This site on a Pseudomonas DUF3757 domain-containing protein poses a mixed chemical problem. Its loops present proline, valine and methionine, while its strands carry both acidic and basic side chains. A binder, here a nanobody, has to cover nonpolar surface while accommodating charges of either sign.

Target sequence: MHKLLILSAFTTLAYAGGALADSCPNASDITQKPMGQGFAYTAPGGWSGDNPVADEGDIKSFKFTAVKLNTEVALCDFEGSGPMAGARLALREAKTPDQGDWKDGFCKSGSNNPQDCTFK

Starting nanobody: EVQLVESGGGQVETGGSLRLSCQASGSPGRPRVTAWFRQRPGKEREFVATIHWDGTKKTYGSSVKGRFTISRDNAKSTVYLQMNSLKPEDTAVYYCYAKAKFFGSWGQGTQVTVSS

Predicted complex (target, then binder):
Amino acid sequence: MHKLLILSAFTTLAYAGGALADSCPNASDITQKPMGQGFAYTAPGGWSGDNPVADEGDIKSFKFTAVKLNTEVALCDFEGSGPMAGARLALREAKTPDQGDWKDGFCKSGSNNPQDCTFK
Amino acid sequence: EVQLVESGGGQVETGGSLRLSCQASGSPGRPRVTAWFRQRPGKEREFVATIHWDGTKKTYGSSVKGRFTISRDNAKSTVYLQMNSLKPEDTAVYYCYAKAKFFGSWGQGTQVTVSS
Repeated sequence: MHKLLILSAFTTLAYAGGALADSCPNASDITQKPMGQGFAYTAPGGWSGDNPVADEGDIKSFKFTAVKLNTEVALCDFEGSGPMAGARLALREAKTPDQGDWKDGFCKSGSNNPQDCTFK
Repeated sequence: EVQLVESGGGQVETGGSLRLSCQASGSPGRPRVTAWFRQRPGKEREFVATIHWDGTKKTYGSSVKGRFTISRDNAKSTVYLQMNSLKPEDTAVYYCYAKAKFFGSWGQGTQVTVSS
């Protein structure tokens, strides 16, 4: 009677991206790329968004104002000085509130500091 | 969410006029800014005009300045584009874009055709 032992090798990859963004990116780390009309915006940690009505200079005035955590996506809001300025940067990961004045997955920052609103 | 419906497109002869409408509905509040863009055949989408919700600032693309006028009626949640002195080069699909504080929405577009 041959008993086949099934060797289950679970290769656990160290989650090198386990240092998930625990706050929104700093406004100064946002970069832009032209996209015909307006600009695309990215930041370290996989954050991305666009504003099809933005001007090239808007990015200089960006300030973090809020984060919204939805079921599958985190949304970081940056306002600029003009009516067309601003960007919402998304990261398609489920996140949960950590520190800050969280209400229904929403956290505002009056100081423009992303550390006012942390998440995991 | 804000839903945008464009209307008022059609065919017109060179030198004619059309008035486009962009009516907003859905989620609460007025958008901060409403804009018109157009896409001419074989070209990238281009800016036409903007209006701030409080009416304090209007801007126009250089190819339409002096011929097109953007306006709004907040009671109807509607933004208008009055297009005068139309040229064949104005033939395009015209899109309404409305930006709330954090994100914007596009309409489906309305065709404008200017015959010579």

Nothing here is measured; every structure and outcome is predicted. Residues are numbered sequentially along each chain, not by an antibody scheme. Each mutant is made from, and compared with, the parent sequence, meaning the best design so far.

## Mutant 1: V33K/F102M/F103Y

The predicted interaction between the target and the V33K/F102M/F103Y mutant suffers. In the parent sequence, Val33 of CDR1 rests against the target's Pro83 and Met84. In CDR3, Phe102 lies against target Asp77 and Arg88, and Phe103 grazes that arginine. The mutant cannot be placed reliably, so its contacts are unknown. A lysine charge may suit the nonpolar loop poorly, but no substitution is tested alone.

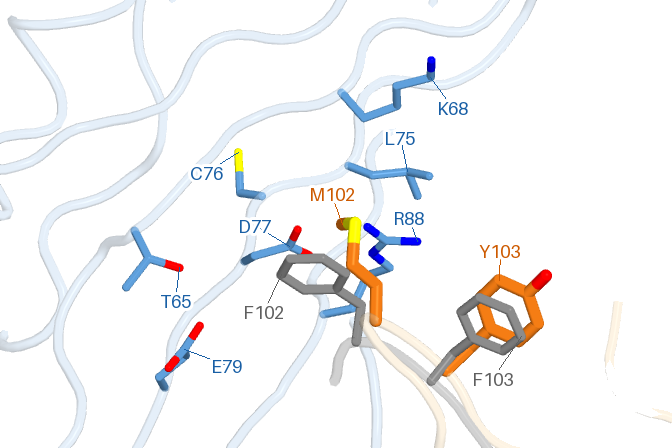
F102M and F103Y, overlaid on the parent's pose near target Asp77, Glu79 and Arg88, with old side chains gray, new ones orange and target residues blue. Dashes in these pictures mark polar contacts in a single prediction; a bond that most other predictions lack is treated as absent in the text.

## Mutant 2: R32N/H52V/F102M

According to the prediction, the R32N/H52V/F102M mutant binds the target better than the parent sequence. CDR1 position 32 gives up a salt bridge with target Glu79 and only brushes Pro83, while CDR2 position 52 loses its contact with that proline. Flexible Met102 keeps target Asp77 and exchanges Arg88 for Gly86 and Ala87. Elsewhere, binder Phe37, Phe47 and Lys99 gain contacts with target Pro52, Gln37 and Asn51, respectively. This broader packing may outweigh the lost salt bridge. All three substitutions carry forward.

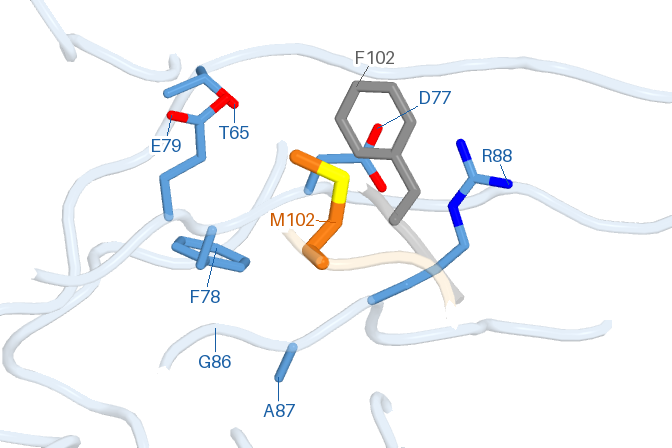
F102M beside target Asp77, Gly86, Ala87 and Arg88.

## Mutant 3: T50S/Y97S

Predicted binding strength for the T50S/Y97S mutant seems far lower than for the parent sequence, and no dependable pose emerges. In the parent, Thr50 of CDR2 only skims target Val53 and Met84, whereas Tyr97 of CDR3 covers Pro52 and Val53. Aromatic rings pack well against proline, and a small, polar serine offers no comparable surface, making Y97S the likelier cause.

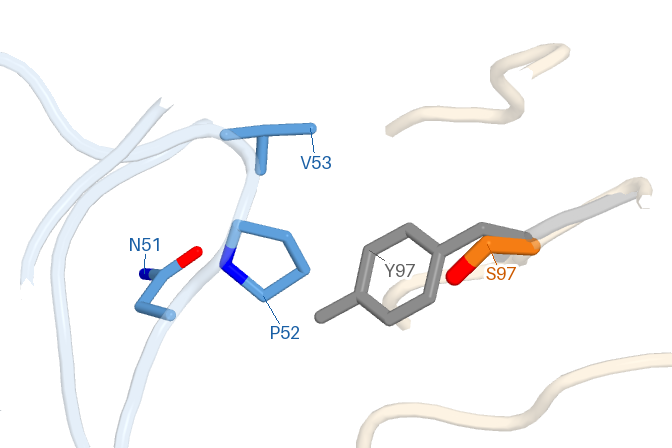
Y97S, overlaid on the parent's pose, with target Asn51, Pro52 and Val53.

## Mutant 4: V33I/K99N

V33I/K99N appears to impair modelled binding severely, leaving the binder's placement uncertain. The parent's Lys99, in CDR3, lies along target Asn51 and hydrogen-bonds to the backbone of Ala85. Asparagine may be too short to reach that far. Isoleucine could also crowd the spot where binder Val33 meets target Pro83 and Met84.

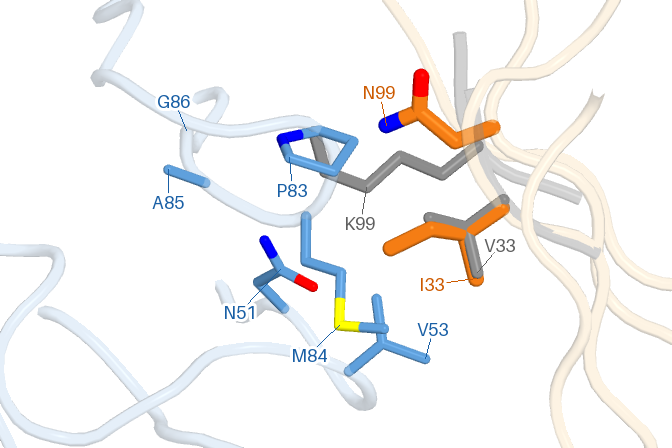
K99N and V33I, overlaid on the parent's pose, with target Asn51, Pro83, Met84 and Ala85.

## Mutant 5: G55D/M102R

The computed interaction between the target and the G55D/M102R mutant benefits. Where Met102 touched target Asp77, Gly86 and Ala87, Arg102 lies against Asp77 and Glu79 and forms a salt bridge with the latter. A positive charge plausibly suits this acidic pair, despite the target's nearby Lys108. Binder Lys99 and Lys101 gain packing with target Gly86 and Glu79, respectively, while Val33 leaves target Pro83. Position 55 in CDR2 has no lasting contact before or after. Both substitutions are kept.

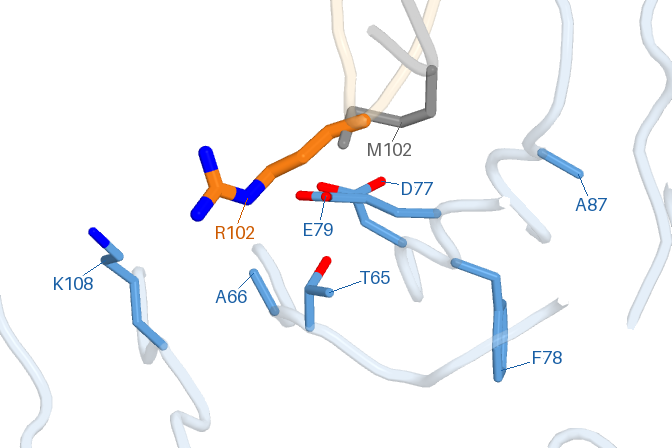
M102R among target Asp77, Glu79, Ala87 and Lys108.

## Mutant 6: V33T/K99G

According to the prediction, the V33T/K99G mutant binds far worse than the parent sequence, with no trustworthy pose. Glycine removes the Lys99 side chain, which spans target Asn51, Met84 and Gly86 and bonds to the Ala85 backbone. Threonine puts a hydroxyl where Val33 meets target Met84. Either loss could matter, since these two positions again change together.

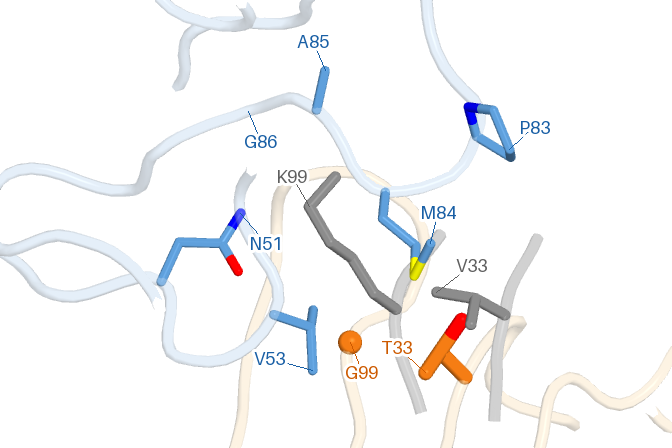
K99G and V33T near target Asn51, Met84, Ala85 and Gly86.

## Mutant 7: N32R/K99R

Binding strength for the N32R/K99R mutant is predicted to be higher than for the parent sequence. The restored Arg32 sits against target Pro83, as Asn32 does in the parent. Arg99 retains the lysine's packing partners, adds target Val53 and shifts its hydrogen bond to the Met84 backbone. Binder Arg102 also gains a salt bridge with target Asp77. A long hydrogen-bond donor seems to suit position 99, though its share of the gain is not isolated. Both arginines carry forward.

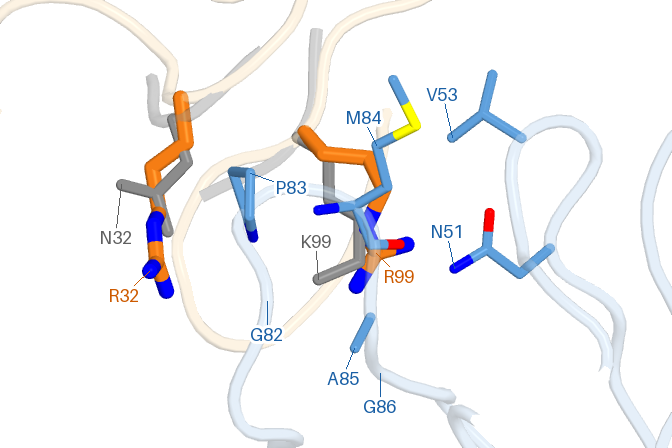
K99R and N32R with target Asn51, Val53, Pro83 and Met84.

## Mutant 8: G29Y/A100G

G29Y/A100G appears to improve predicted binding to the target. Neither position 29 in CDR1 nor position 100 in CDR3 touches the target consistently, before or after, so contacts do not explain the gain. Removing one glycine and adding another might alter the shapes these loops prefer. This mutant becomes the parent sequence.

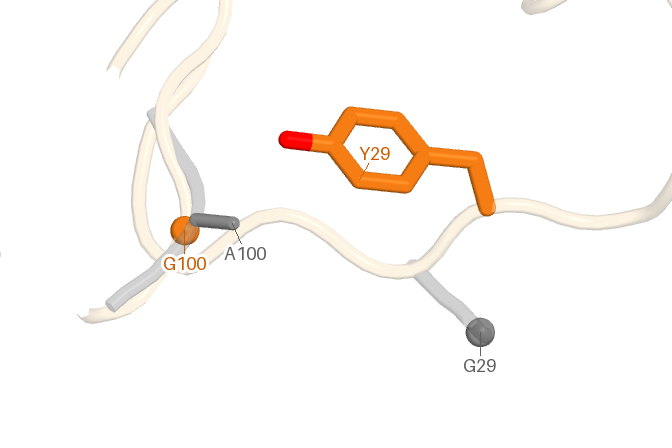
G29Y and A100G, with the old binder overlaid on the new pose and no target residue near enough to draw.

## Mutant 9: Y97G/K101L/R102K

The modelled interaction between the target and the Y97G/K101L/R102K mutant suffers badly, and no reliable complex results. Glycine removes the ring covering target Pro52 and Val53, and leucine removes a positive charge beside Glu79. Lysine keeps the charge of binder Arg102 but may not reproduce its salt bridge with target Asp77 or its packing against Glu79 and Phe106. Any of these could contribute.

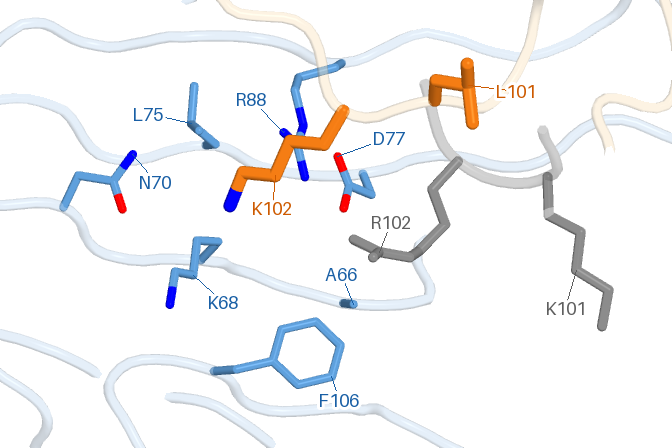
R102K and K101L, overlaid on the parent's pose, near target Asp77, Arg88 and Phe106.

## Mutant 10: R32W/Y97M/R102V

According to the prediction, the R32W/Y97M/R102V mutant binds much worse than the parent sequence. Trp32 stays against target Pro83, but Met97 only grazes Pro52 and Val53, which tyrosine covered. Val102 loses the salt bridge to target Asp77 and the Phe106 contact, and binder Arg99 lets go of target Met84 and Gly86.

There are gains too: Val102 pairs its backbone with that of target Arg88, and Lys101 adds a backbone hydrogen bond to target Gly86 and a salt bridge with Glu79. These new polar bonds apparently cannot offset the losses.

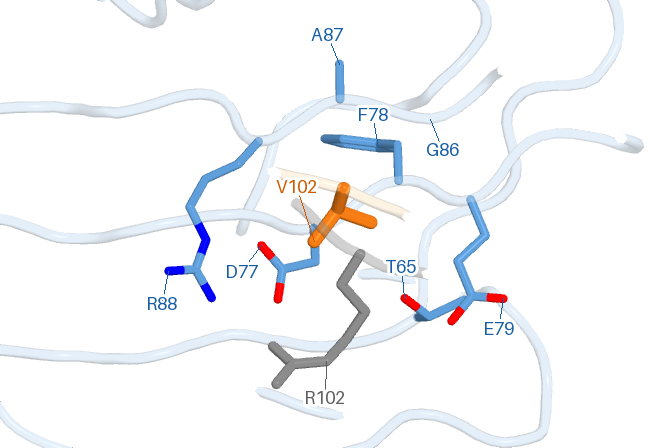
R102V beside target Asp77, Glu79, Ala87 and Arg88.

## Mutant 11: R102Y/G104D

Computed binding strength for the R102Y/G104D mutant seems higher than for the parent sequence. Tyr102 leaves the target's acidic pair to lie against Ala66, Phe106 and Lys108, with a backbone hydrogen bond to Arg88. A neutral ring may fit this surface while relieving repulsion between binder Arg102 and target Arg88. Asp104, also in CDR3, lightly touches target Asp50 and Arg88, where glycine had no stable contact.

Binder Arg32 regains its salt bridge with target Glu79, although Arg99 loses packing against target Met84 and Gly86, and Phe103 against Arg88. Both substitutions are kept.

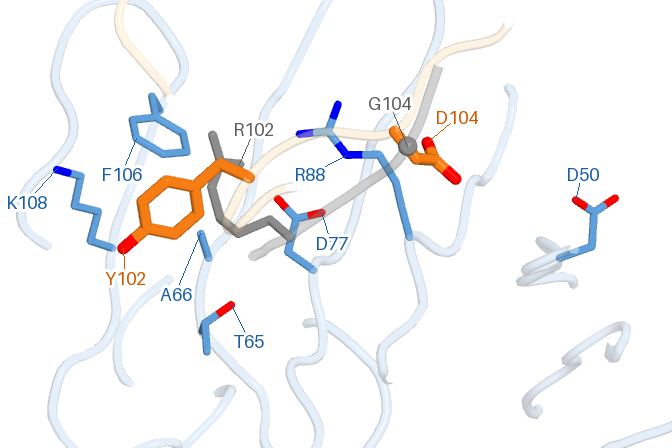
R102Y and G104D with target Asp50, Ala66, Arg88, Phe106 and Lys108.

## Mutant 12: Y97I/F103G

Y97I/F103G appears to impair predicted binding sharply, and the mutant finds no convincing pose. The parent's Tyr97 rests on target Pro52, while Phe103 only brushes Arg88. Isoleucine is nonpolar but branched, so it may be a poor replacement for a flat ring. Glycine at 103 could also loosen CDR3.

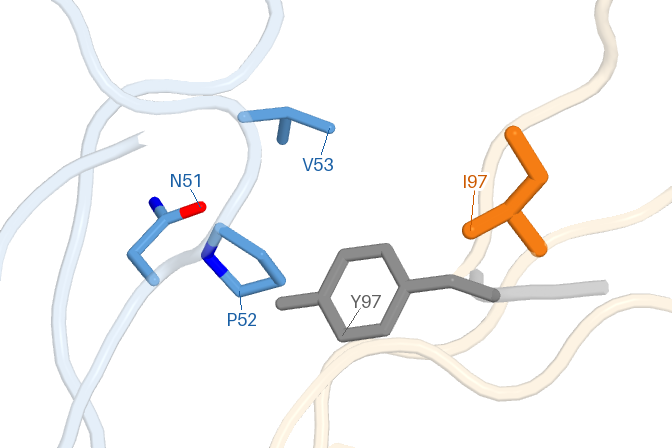
Y97I next to target Asn51, Pro52 and Val53.

## Mutant 13: Y29F/Y102L

The predicted interaction between the target and the Y29F/Y102L mutant suffers greatly. Leu102 keeps target Phe106 and the backbone hydrogen bond to Arg88, but trades Ala66 and Lys108 for Asp77. Shorter reach and a nonpolar group beside a carboxylate could explain the drop. Binder position 29 still makes no regular contact, though an indirect effect remains possible.

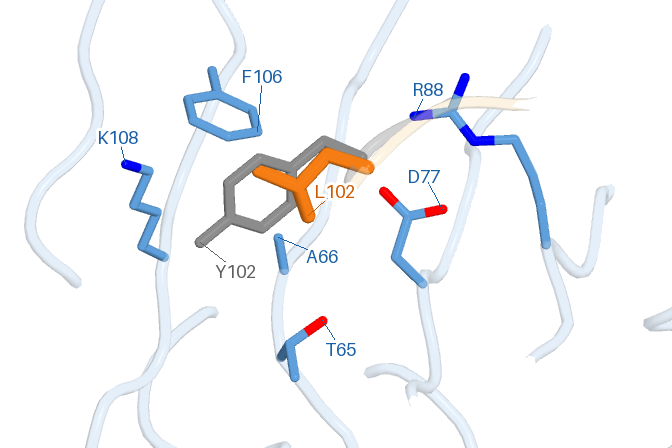
Y102L among target Ala66, Asp77, Arg88, Phe106 and Lys108.

## Mutant 14: Y29I/A35Y

According to the prediction, the Y29I/A35Y mutant binds far worse than the parent sequence. In CDR1, Tyr35 presses against target Val53, which alanine scarcely reached, and binder Asp104 gains a salt bridge with target Arg88. However, binder Arg32, Val33 and Phe37 lose their packing with target Pro83, Met84 and Gln37, respectively. The bulky ring may wedge these neighbors away. Ile29, like tyrosine, has no lasting contact, but cannot be ruled out.

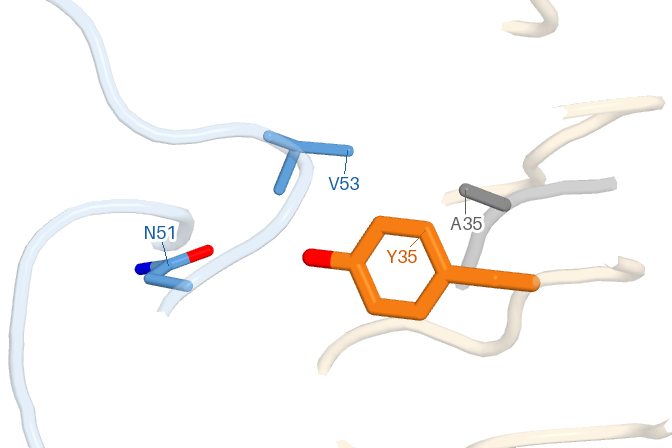
A35Y beside target Asn51 and Val53.

## Mutant 15: Y102L/D104G

Modelled binding strength for the Y102L/D104G mutant seems much lower than for the parent sequence. Leu102 still hydrogen-bonds to target Arg88 through its backbone, but leaves Ala66, Phe106 and Lys108 for Asp77 and Glu79. Gly104 loses the aspartate's faint contacts, and binder Arg32 loses its salt bridge. A hydrogen bond from Arg99 to target Asn51 and packing of Phe103 against target Arg88 do not compensate. Leucine has now fared poorly with different companions, which suggests that Tyr102 matters.

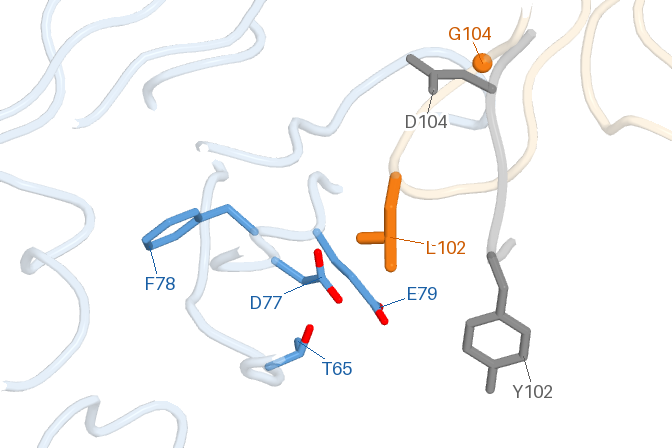
Y102L and D104G, with the old binder overlaid on the new pose, near target Thr65, Asp77, Phe78 and Glu79.

## Mutant 16: A35S/F103W

A35S/F103W appears to have essentially no effect on predicted binding. Ser35 skims target Val53 and Trp103 skims target Arg88, just as their predecessors do. One residue stays small and the other aromatic, which may be all these marginal positions need. The parent sequence is retained.

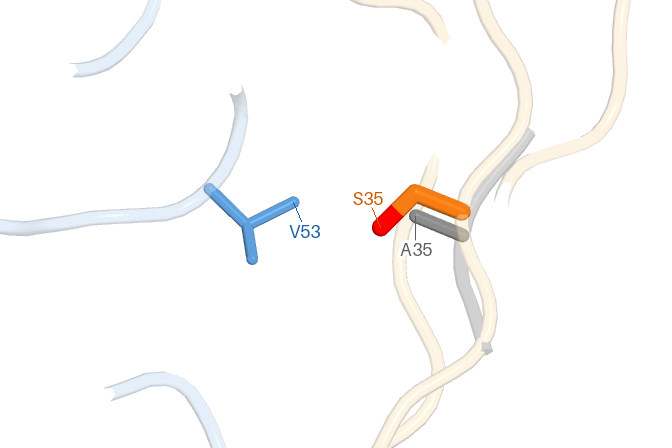
A35S beside target Val53.

## The resulting design

Mutant 11 is the best overall and is predicted to bind far better than the starting nanobody, with a confidently modelled interface. It carries G29Y/H52V/G55D/K99R/A100G/F102Y/G104D, position 32 having returned to arginine.

Final sequence: EVQLVESGGGQVETGGSLRLSCQASGSPYRPRVTAWFRQRPGKEREFVATIVWDDTKKTYGSSVKGRFTISRDNAKSTVYLQMNSLKPEDTAVYYCYARGKYFDSWGQGTQVTVSS

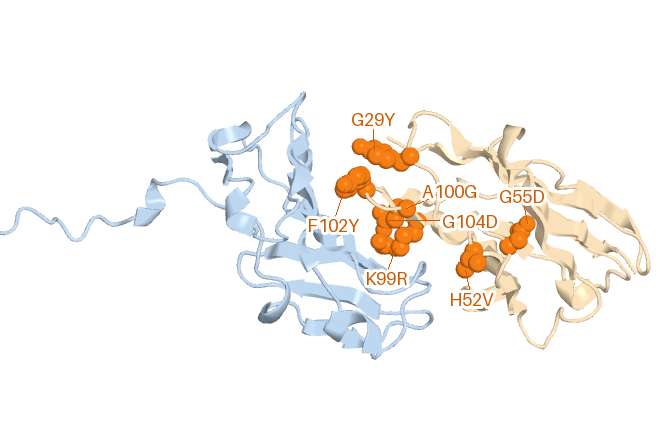
The final complex, with the target pale blue, the binder pale orange and side chains that differ from the start as orange spheres.

## What this target wants

The predictions favor aromatic and compact side chains over the target's loops. Binder Tyr97 and framework residues Phe37 and Trp106 gather on target Pro52, with Phe47 against Gln37. Binder Val33 and Thr50 meet target Met84, and Val52 meets Pro83.

Along the strands, they favor a long, positive hydrogen-bond donor at binder position 99, against target Asn51, and basic residues at 32 and 101, beside target Glu79. Methionine and arginine both appear at position 102 in improved mutants, but the best design has tyrosine reaching target Ala66, Phe106 and Lys108.

The predictions disfavor replacing binder Tyr97 or Val33, shortening residue 99, adding bulk at 35, or placing leucine or valine at 102. Tyr29 also seems worth keeping, though contacts do not show why. Each of these preferences is inferred from substitutions made in combination. Across them, the predictions favor preserving the packing over the target's loops, since a new salt bridge elsewhere need not repay its loss.